# Reading a minibinder interface on a Nitrospira sugar nucleotide-binding protein

The target is a sugar nucleotide-binding protein from Nitrospira sp., possibly a single domain of it. The site combines an exposed β-strand, a neighboring helix and several arginine-bearing loops. Nothing here is assayed: all structures and effects on binding are model predictions.

Target: MLPSLYPKATIVRTSLLYDLRTPNGATARLIRAIETDEPYTLFTDEYRCPMWMENLAEVLLKLAGKDYGGILNLGGPEHLNRWDLGMKLLQHFGIAPTPNIQEGTIEESNLIRPPDLTIDSSLAQQLLQTPLLSLEEAQQDAAP

Starting 64-residue binder: MKRTYRATITQIIPIDDDTYEFVVRKEGPNERTFTFKARRWNPDDDDEDDVEFEFEVTRREDDQ

Modelled complex:
Amino acid sequence: MLPSLYPKATIVRTSLLYDLRTPNGATARLIRAIETDEPYTLFTDEYRCPMWMENLAEVLLKLAGKDYGGILNLGGPEHLNRWDLGMKLLQHFGIAPTPNIQEGTIEESNLIRPPDLTIDSSLAQQLLQTPLLSLEEAQQDAAP
Amino acid sequence: MKRTYRATITQIIPIDDDTYEFVVRKEGPNERTFTFKARRWNPDDDDEDDVEFEFEVTRREDDQ
Repeated sequence: MLPSLYPKATIVRTSLLYDLRTPNGATARLIRAIETDEPYTLFTDEYRCPMWMENLAEVLLKLAGKDYGGILNLGGPEHLNRWDLGMKLLQHFGIAPTPNIQEGTIEESNLIRPPDLTIDSSLAQQLLQTPLLSLEEAQQDAAP
Repeated sequence: MKRTYRATITQIIPIDDDTYEFVVRKEGPNERTFTFKARRWNPDDDDEDDVEFEFEVTRREDDQ
């Protein structure tokens, strides 16, 4: 058997990504729903560990300098539902929610979604020594 | 407090339905741009702004 000539690949699986410079992803969709007055529901029983995109960027660069080859799970230190996260991000961007933005539950919907994607990032923190910031800490770090 | 090393994601470029390239800028005196390939990770939601990703990261020996 020939040895591999290809360097090992590290697989990084992230939780929900967010950015604080401009609205993106789910935040941009939420803002668009406010602007268009379209019905939009955020679920209080859908939990994630939101991951700041600048933290992700740093992790990716550090991994590109290593030959780890395993699987790393990457999420922020907070366990937040999508309603709470959405409201915090709207507040960050200075946007008030409108009445068409409603809280709800996955349980009452007919959707099939993972209700809780808790992520343990301790291996990534040990390997990379990159501090993974809470939303409030990321806001402080990004402030002028 | 400002870090001595910052990185930002400057672009997320869709390649196909579930594959993206993330453009990352390393800030500092030797500023450089890198790209990372990713796939969307949330199969149960057809929301185009889905937010969980899987990256495949290979060591870069010519990191200049």

Initially, the binder's fourth strand pairs with target T10–T14, its hydrophobic side chains cover target M53–A64, and its acidic loop meets target R29 and R113. Substitutions are always in the binder, and each variant is compared with the parent sequence, the best design so far.

## Y5->R + D49->V + F53->R

In the parent sequence, Y5 rests on target E58 and L61, D49 pairs with target R29, and F53 contacts target L17. The variant is predicted to be very harmful. The pose shifts, with V49 now at target T14 and R53 at T10. Losing two aromatic contacts and a salt bridge together probably unseats the binder.

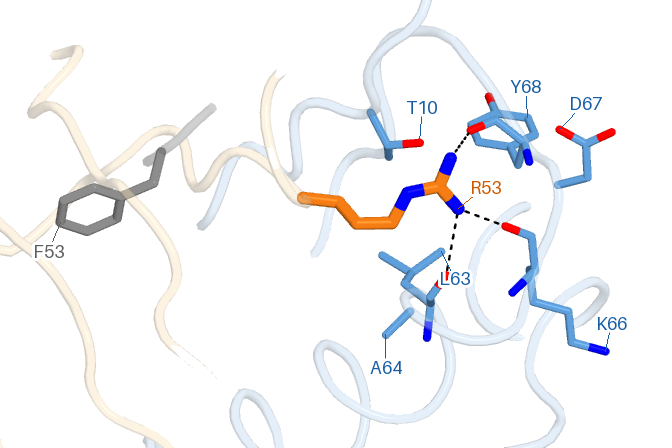
F53->R near target T10 and L63, with the old binder overlaid on the new pose (old side chain gray, new orange, target blue). Only one of the repeated predictions is pictured each time, with dashes for its possible hydrogen bonds; a bond that most other predictions lack is treated as absent in the text.

## R6->K + F36->T + E56->R

R6 forms salt bridges with target E54 and D141, F36 covers target L60, L61 and A64, and E56 lies on target A9 and I11. The calculation disfavors this combination. R56 keeps its neighbors, but K6 has no stable partner and T36 only grazes L60, suggesting lost charge pairing and hydrophobic cover.

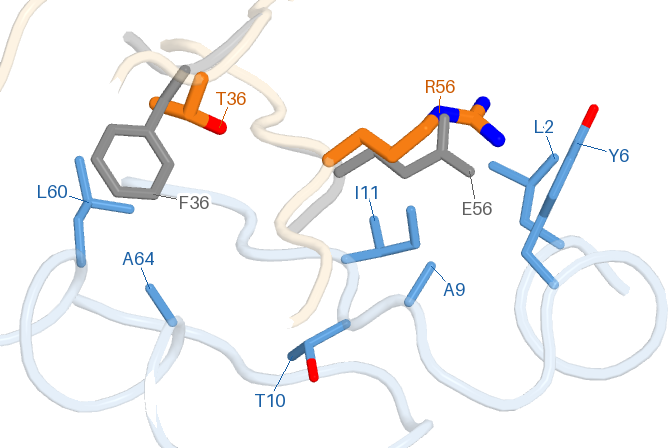
E56->R and F36->T with target A9, I11, L60 and A64.

## R6->N + A7->Y + D45->Y

Here R6 is replaced along with A7, which touches target A57, and D45, which pairs with target R113. This variant is less likely to bind, by the model. Y7 reaches target E58 and L61 and Y45 reaches P114, but the added packing apparently cannot offset the lost salt bridges.

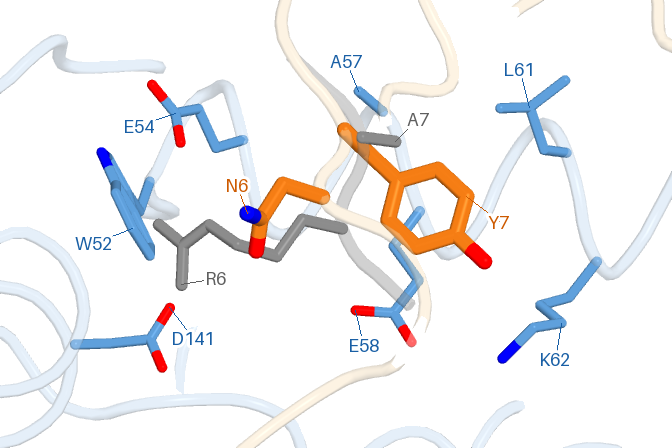
A7->Y and R6->N near target E54, A57, E58 and D141.

## F22->L + F34->Y + R59->L

F22 sits against target L17, F34 against L61, and R59 along the target's G65–D67 loop. The change is predicted to be harmful. Y34 retains L61, whereas L22 loses L17 and L59 moves to target L63 and A64. Either departure could be responsible.

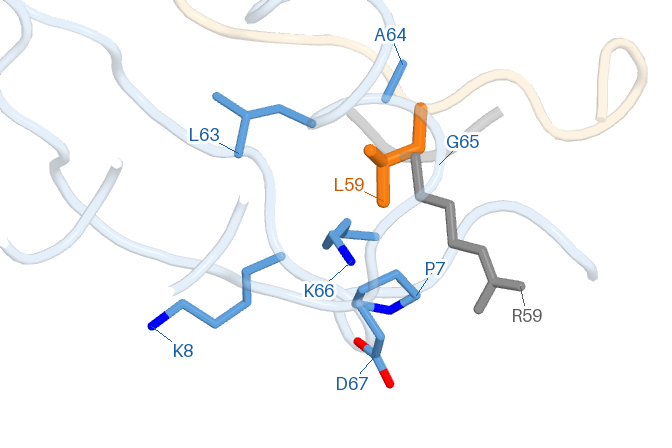
R59->L beside target L63–D67.

## E54->W + T58->L + R59->I

Binder E54 pairs with target R13, T58 skims target K8, A9 and A64, and R59 lines G65–D67. The set is disfavored by the calculation. W54 still touches R13 but cannot complement its charge. I59 gains a backbone bond to K8 while binder R60 loses one to A64, possibly a poor trade.

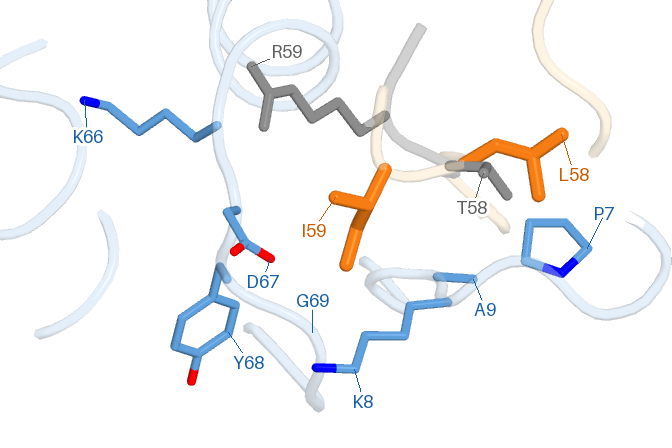
R59->I and T58->L near target K8, A9 and D67.

## Y5->I + R60->I + D63->L

Y5 contacts target E58 and L61, R60 bonds to the backbone of target A64, and D63 has no lasting contact. These substitutions are predicted to be helpful and enter the parent sequence. I5 adds target K62 and a hydrogen bond from its backbone to E58. I60 preserves the A64 bond, and L63 also settles on A64. Aliphatic groups plausibly suit this helix face, though no single substitution can be credited.

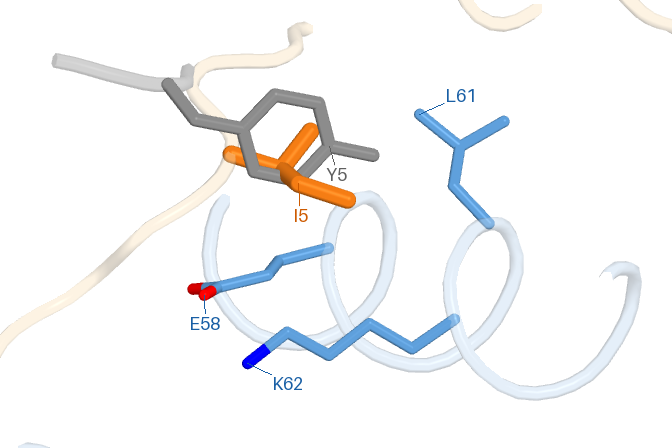
Y5->I against target E58, L61 and K62.

## F36->N + F53->L + V57->M

F36 and V57 flank target A64, while F53 lies on target L17. By the model, the variant is much less likely to bind. M57 gains contacts, but N36 retains only target L60 and L53 loses L17. The strand bonds survive, which points toward lost aromatic packing.

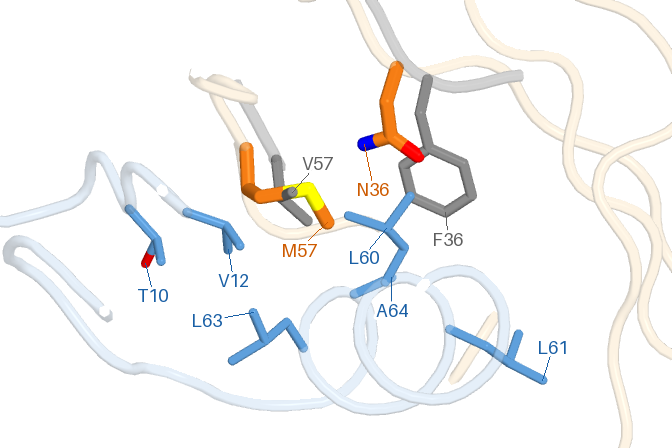
V57->M and F36->N around target T10, L60 and A64.

## F34->Y + D45->N + F53->Y

F34 touches target L61, F53 touches target L17, and D45 now has no steady partner. The calculation favors this variant, and all three substitutions carry forward. Both tyrosines keep those contacts, N45 meets target P114, and binder D46 and D47 pair with target R113 and R82. A better-seated acidic loop may explain the gain. Y34 also appeared in a disfavored variant, so its own contribution is unclear.

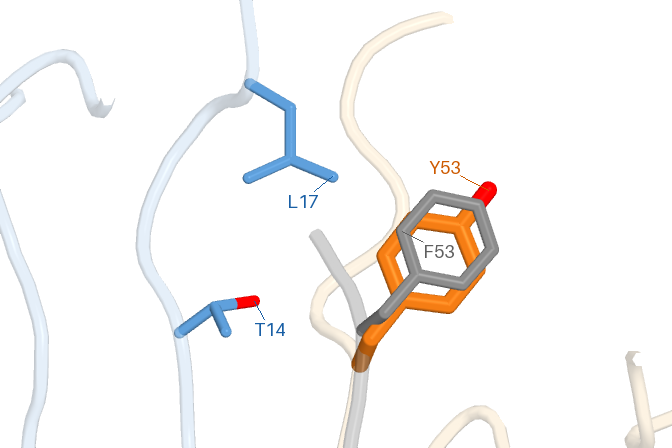
F53->Y beside target T14 and L17.

## R3->H + E52->R + Y53->F

R3 bridges to target E58 and D141 and lies against W52, P131 and L133. E52 touches target L117, and Y53 touches L17. The predicted effect is harmful. R52 and F53 keep their partners, but H3 only brushes E58, probably lacking arginine's reach and charge.

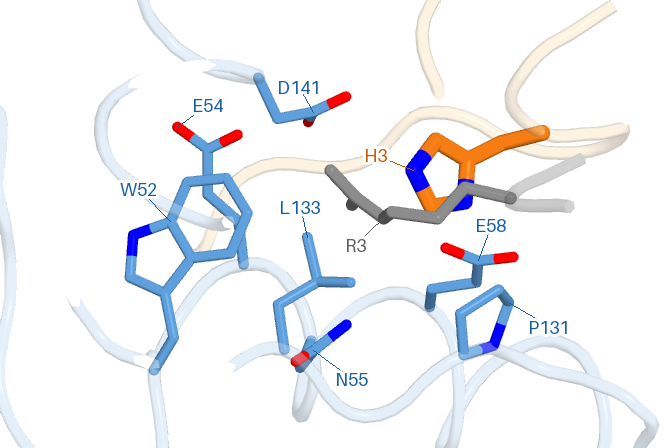
R3->H among target W52, E58, P131 and D141.

## D44->E + D46->T + V57->A

D44 is marginally in contact, D46 pairs with target R113, and V57 nestles against target L63 and A64. The calculation disfavors the result. E44 stays peripheral, T46 loses the salt bridge, and A57 keeps only its backbone bond to target T10, seemingly too small to fill the space.

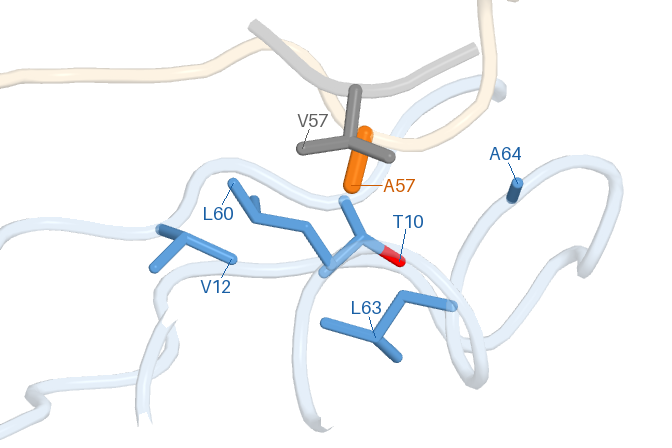
V57->A near target T10, L63 and A64.

## F22->Y + D47->N + R59->K

F22 contacts target L17, D47 pairs with target R82 and R113, and R59 pairs with target D67. Binding is less likely, by the model. Y22 and K59 retain those partners, while N47 gives up its salt bridges and hydrogen-bonds to target E46. That neutralization may matter, as may binder T4 and I5 losing target E58.

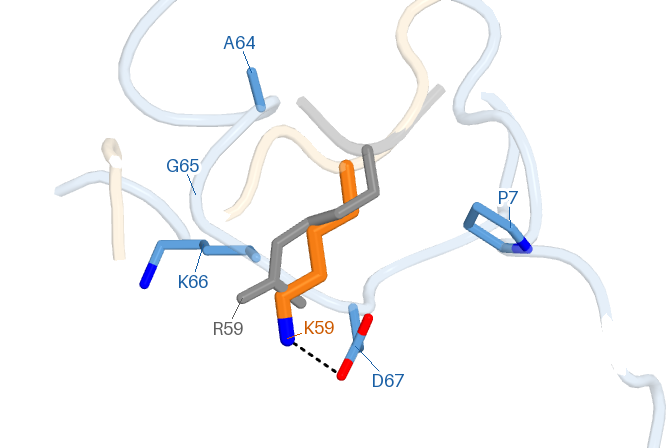
R59->K beside target G65, K66 and D67.

## T4->K + I5->Y + I9->M

T4 and I5 both hold target E58 and K62, and I9 covers target M53, L56 and A57. The trio is predicted to be harmful. M9 keeps the same partners, but K4 makes only glancing contact and Y5 retains just K62, suggesting a loosened N-terminus.

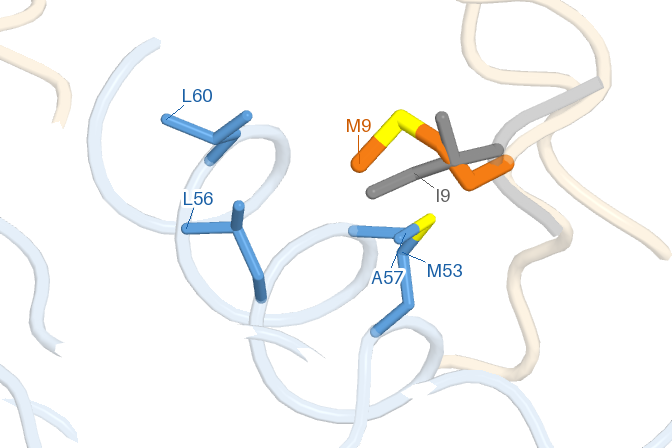
I9->M against target M53, L56 and A57.

## R6->P + F36->I + E52->Q

R6 pairs with target D141, F36 spans target L60, L61 and A64, and E52 touches target L117. This variant is disfavored by the calculation. Q52 keeps L117, but P6 disengages and I36 reaches only L60. Again positions 6 and 36 change together, so their likely costs cannot be separated.

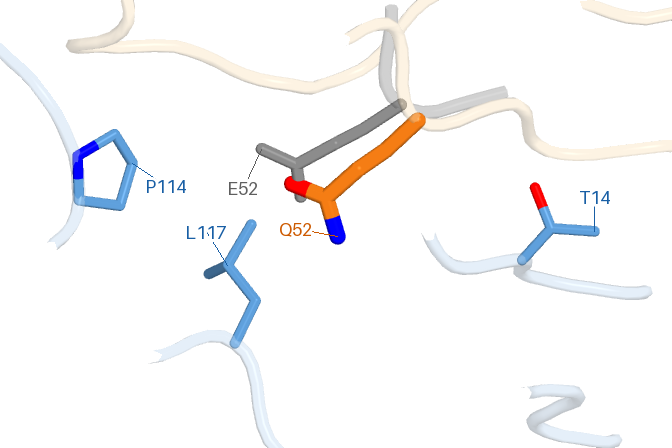
E52->Q near target T14, P114 and L117.

## A7->L + F22->H + E54->D

A7 touches target A57, F22 touches L17, and binder E54 pairs with target R13. The model predicts a strongly harmful effect. L7 adds target L61 and D54 preserves the salt bridge, but polar H22 leaves L17, and binder M1 loses target Q129–P131. These losses may contribute, though the contacts do not fully explain so large a drop.

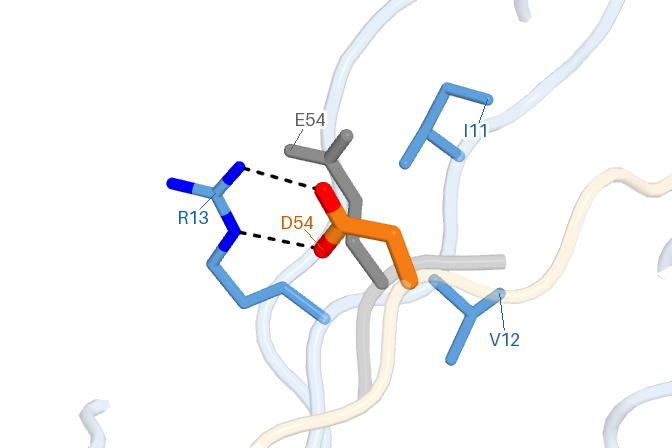
E54->D beside target I11 and R13.

## R6->K + N45->D + D47->R

R6 pairs with target D141, N45 rests on target P114, and D47 engages target R82 and R113. The variant is less likely to bind, by the model. K6 again finds no partner, D45 approaches acidic target E46, and R47 faces both arginines. Charge repulsion is a reasonable explanation.

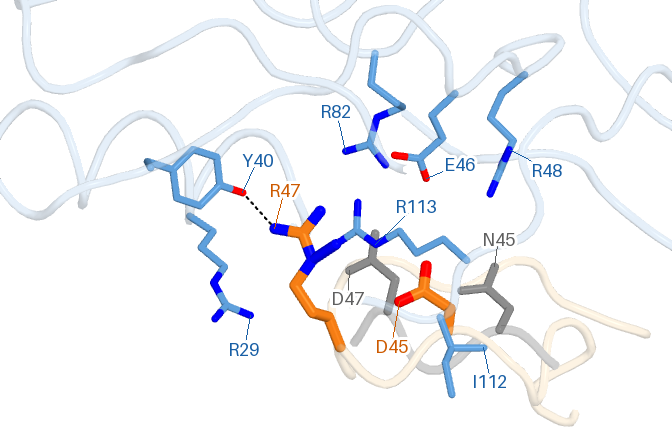
D47->R and N45->D near target E46, R82 and R113.

## K26->D + Y34->K + D49->E

K26 and Y34 border target L61, while D49 lies on target R29 and bonds to the backbone of A26. The calculation disfavors these substitutions. D26 and K34 still touch L61, probably covering it less well. E49 trades the backbone bond for a salt bridge to target R32, and binder T4 and I5 lose their bonds to target E58.

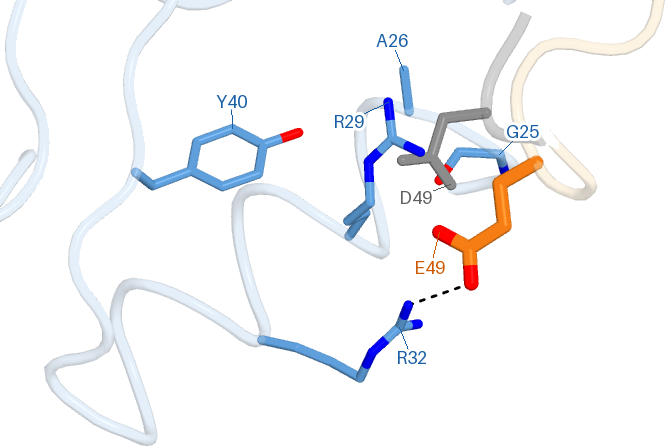
D49->E near target A26, R29 and R32.

## The final design and the target's preferences

The best design carries Y5->I + F34->Y + D45->N + F53->Y + R60->I + D63->L. It is strongly favored over the start by the calculation, with a confidently predicted interface.

Final binder: MKRTIRATITQIIPIDDDTYEFVVRKEGPNERTYTFKARRWNPDNDDEDDVEYEFEVTRIEDLQ

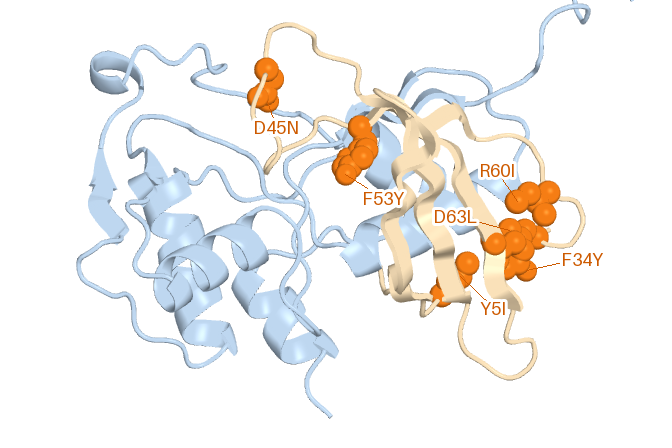
The final complex, with the target pale blue, the binder pale orange and substituted side chains as orange spheres.

Since substitutions always came in groups, individual preferences remain inferences. The predictions favor a binder strand at positions 53–57 paired with target T10–T14, aromatic F22 and Y53 against target L17, and F36 and V57 against target L60–A64. Aliphatic I5, I60 and L63 appear to extend that hydrophobic cover.

Around this core, the predictions favor complementary charges: binder R3 and R6 toward target E58 and D141, binder E54 toward target R13, and binder D46 and D47 toward target R82 and R113, with neutral N45 alongside. Avoid shrinking the aromatic anchors or V57, replacing the N-terminal arginines, or putting positive charge beside the target's arginine cluster.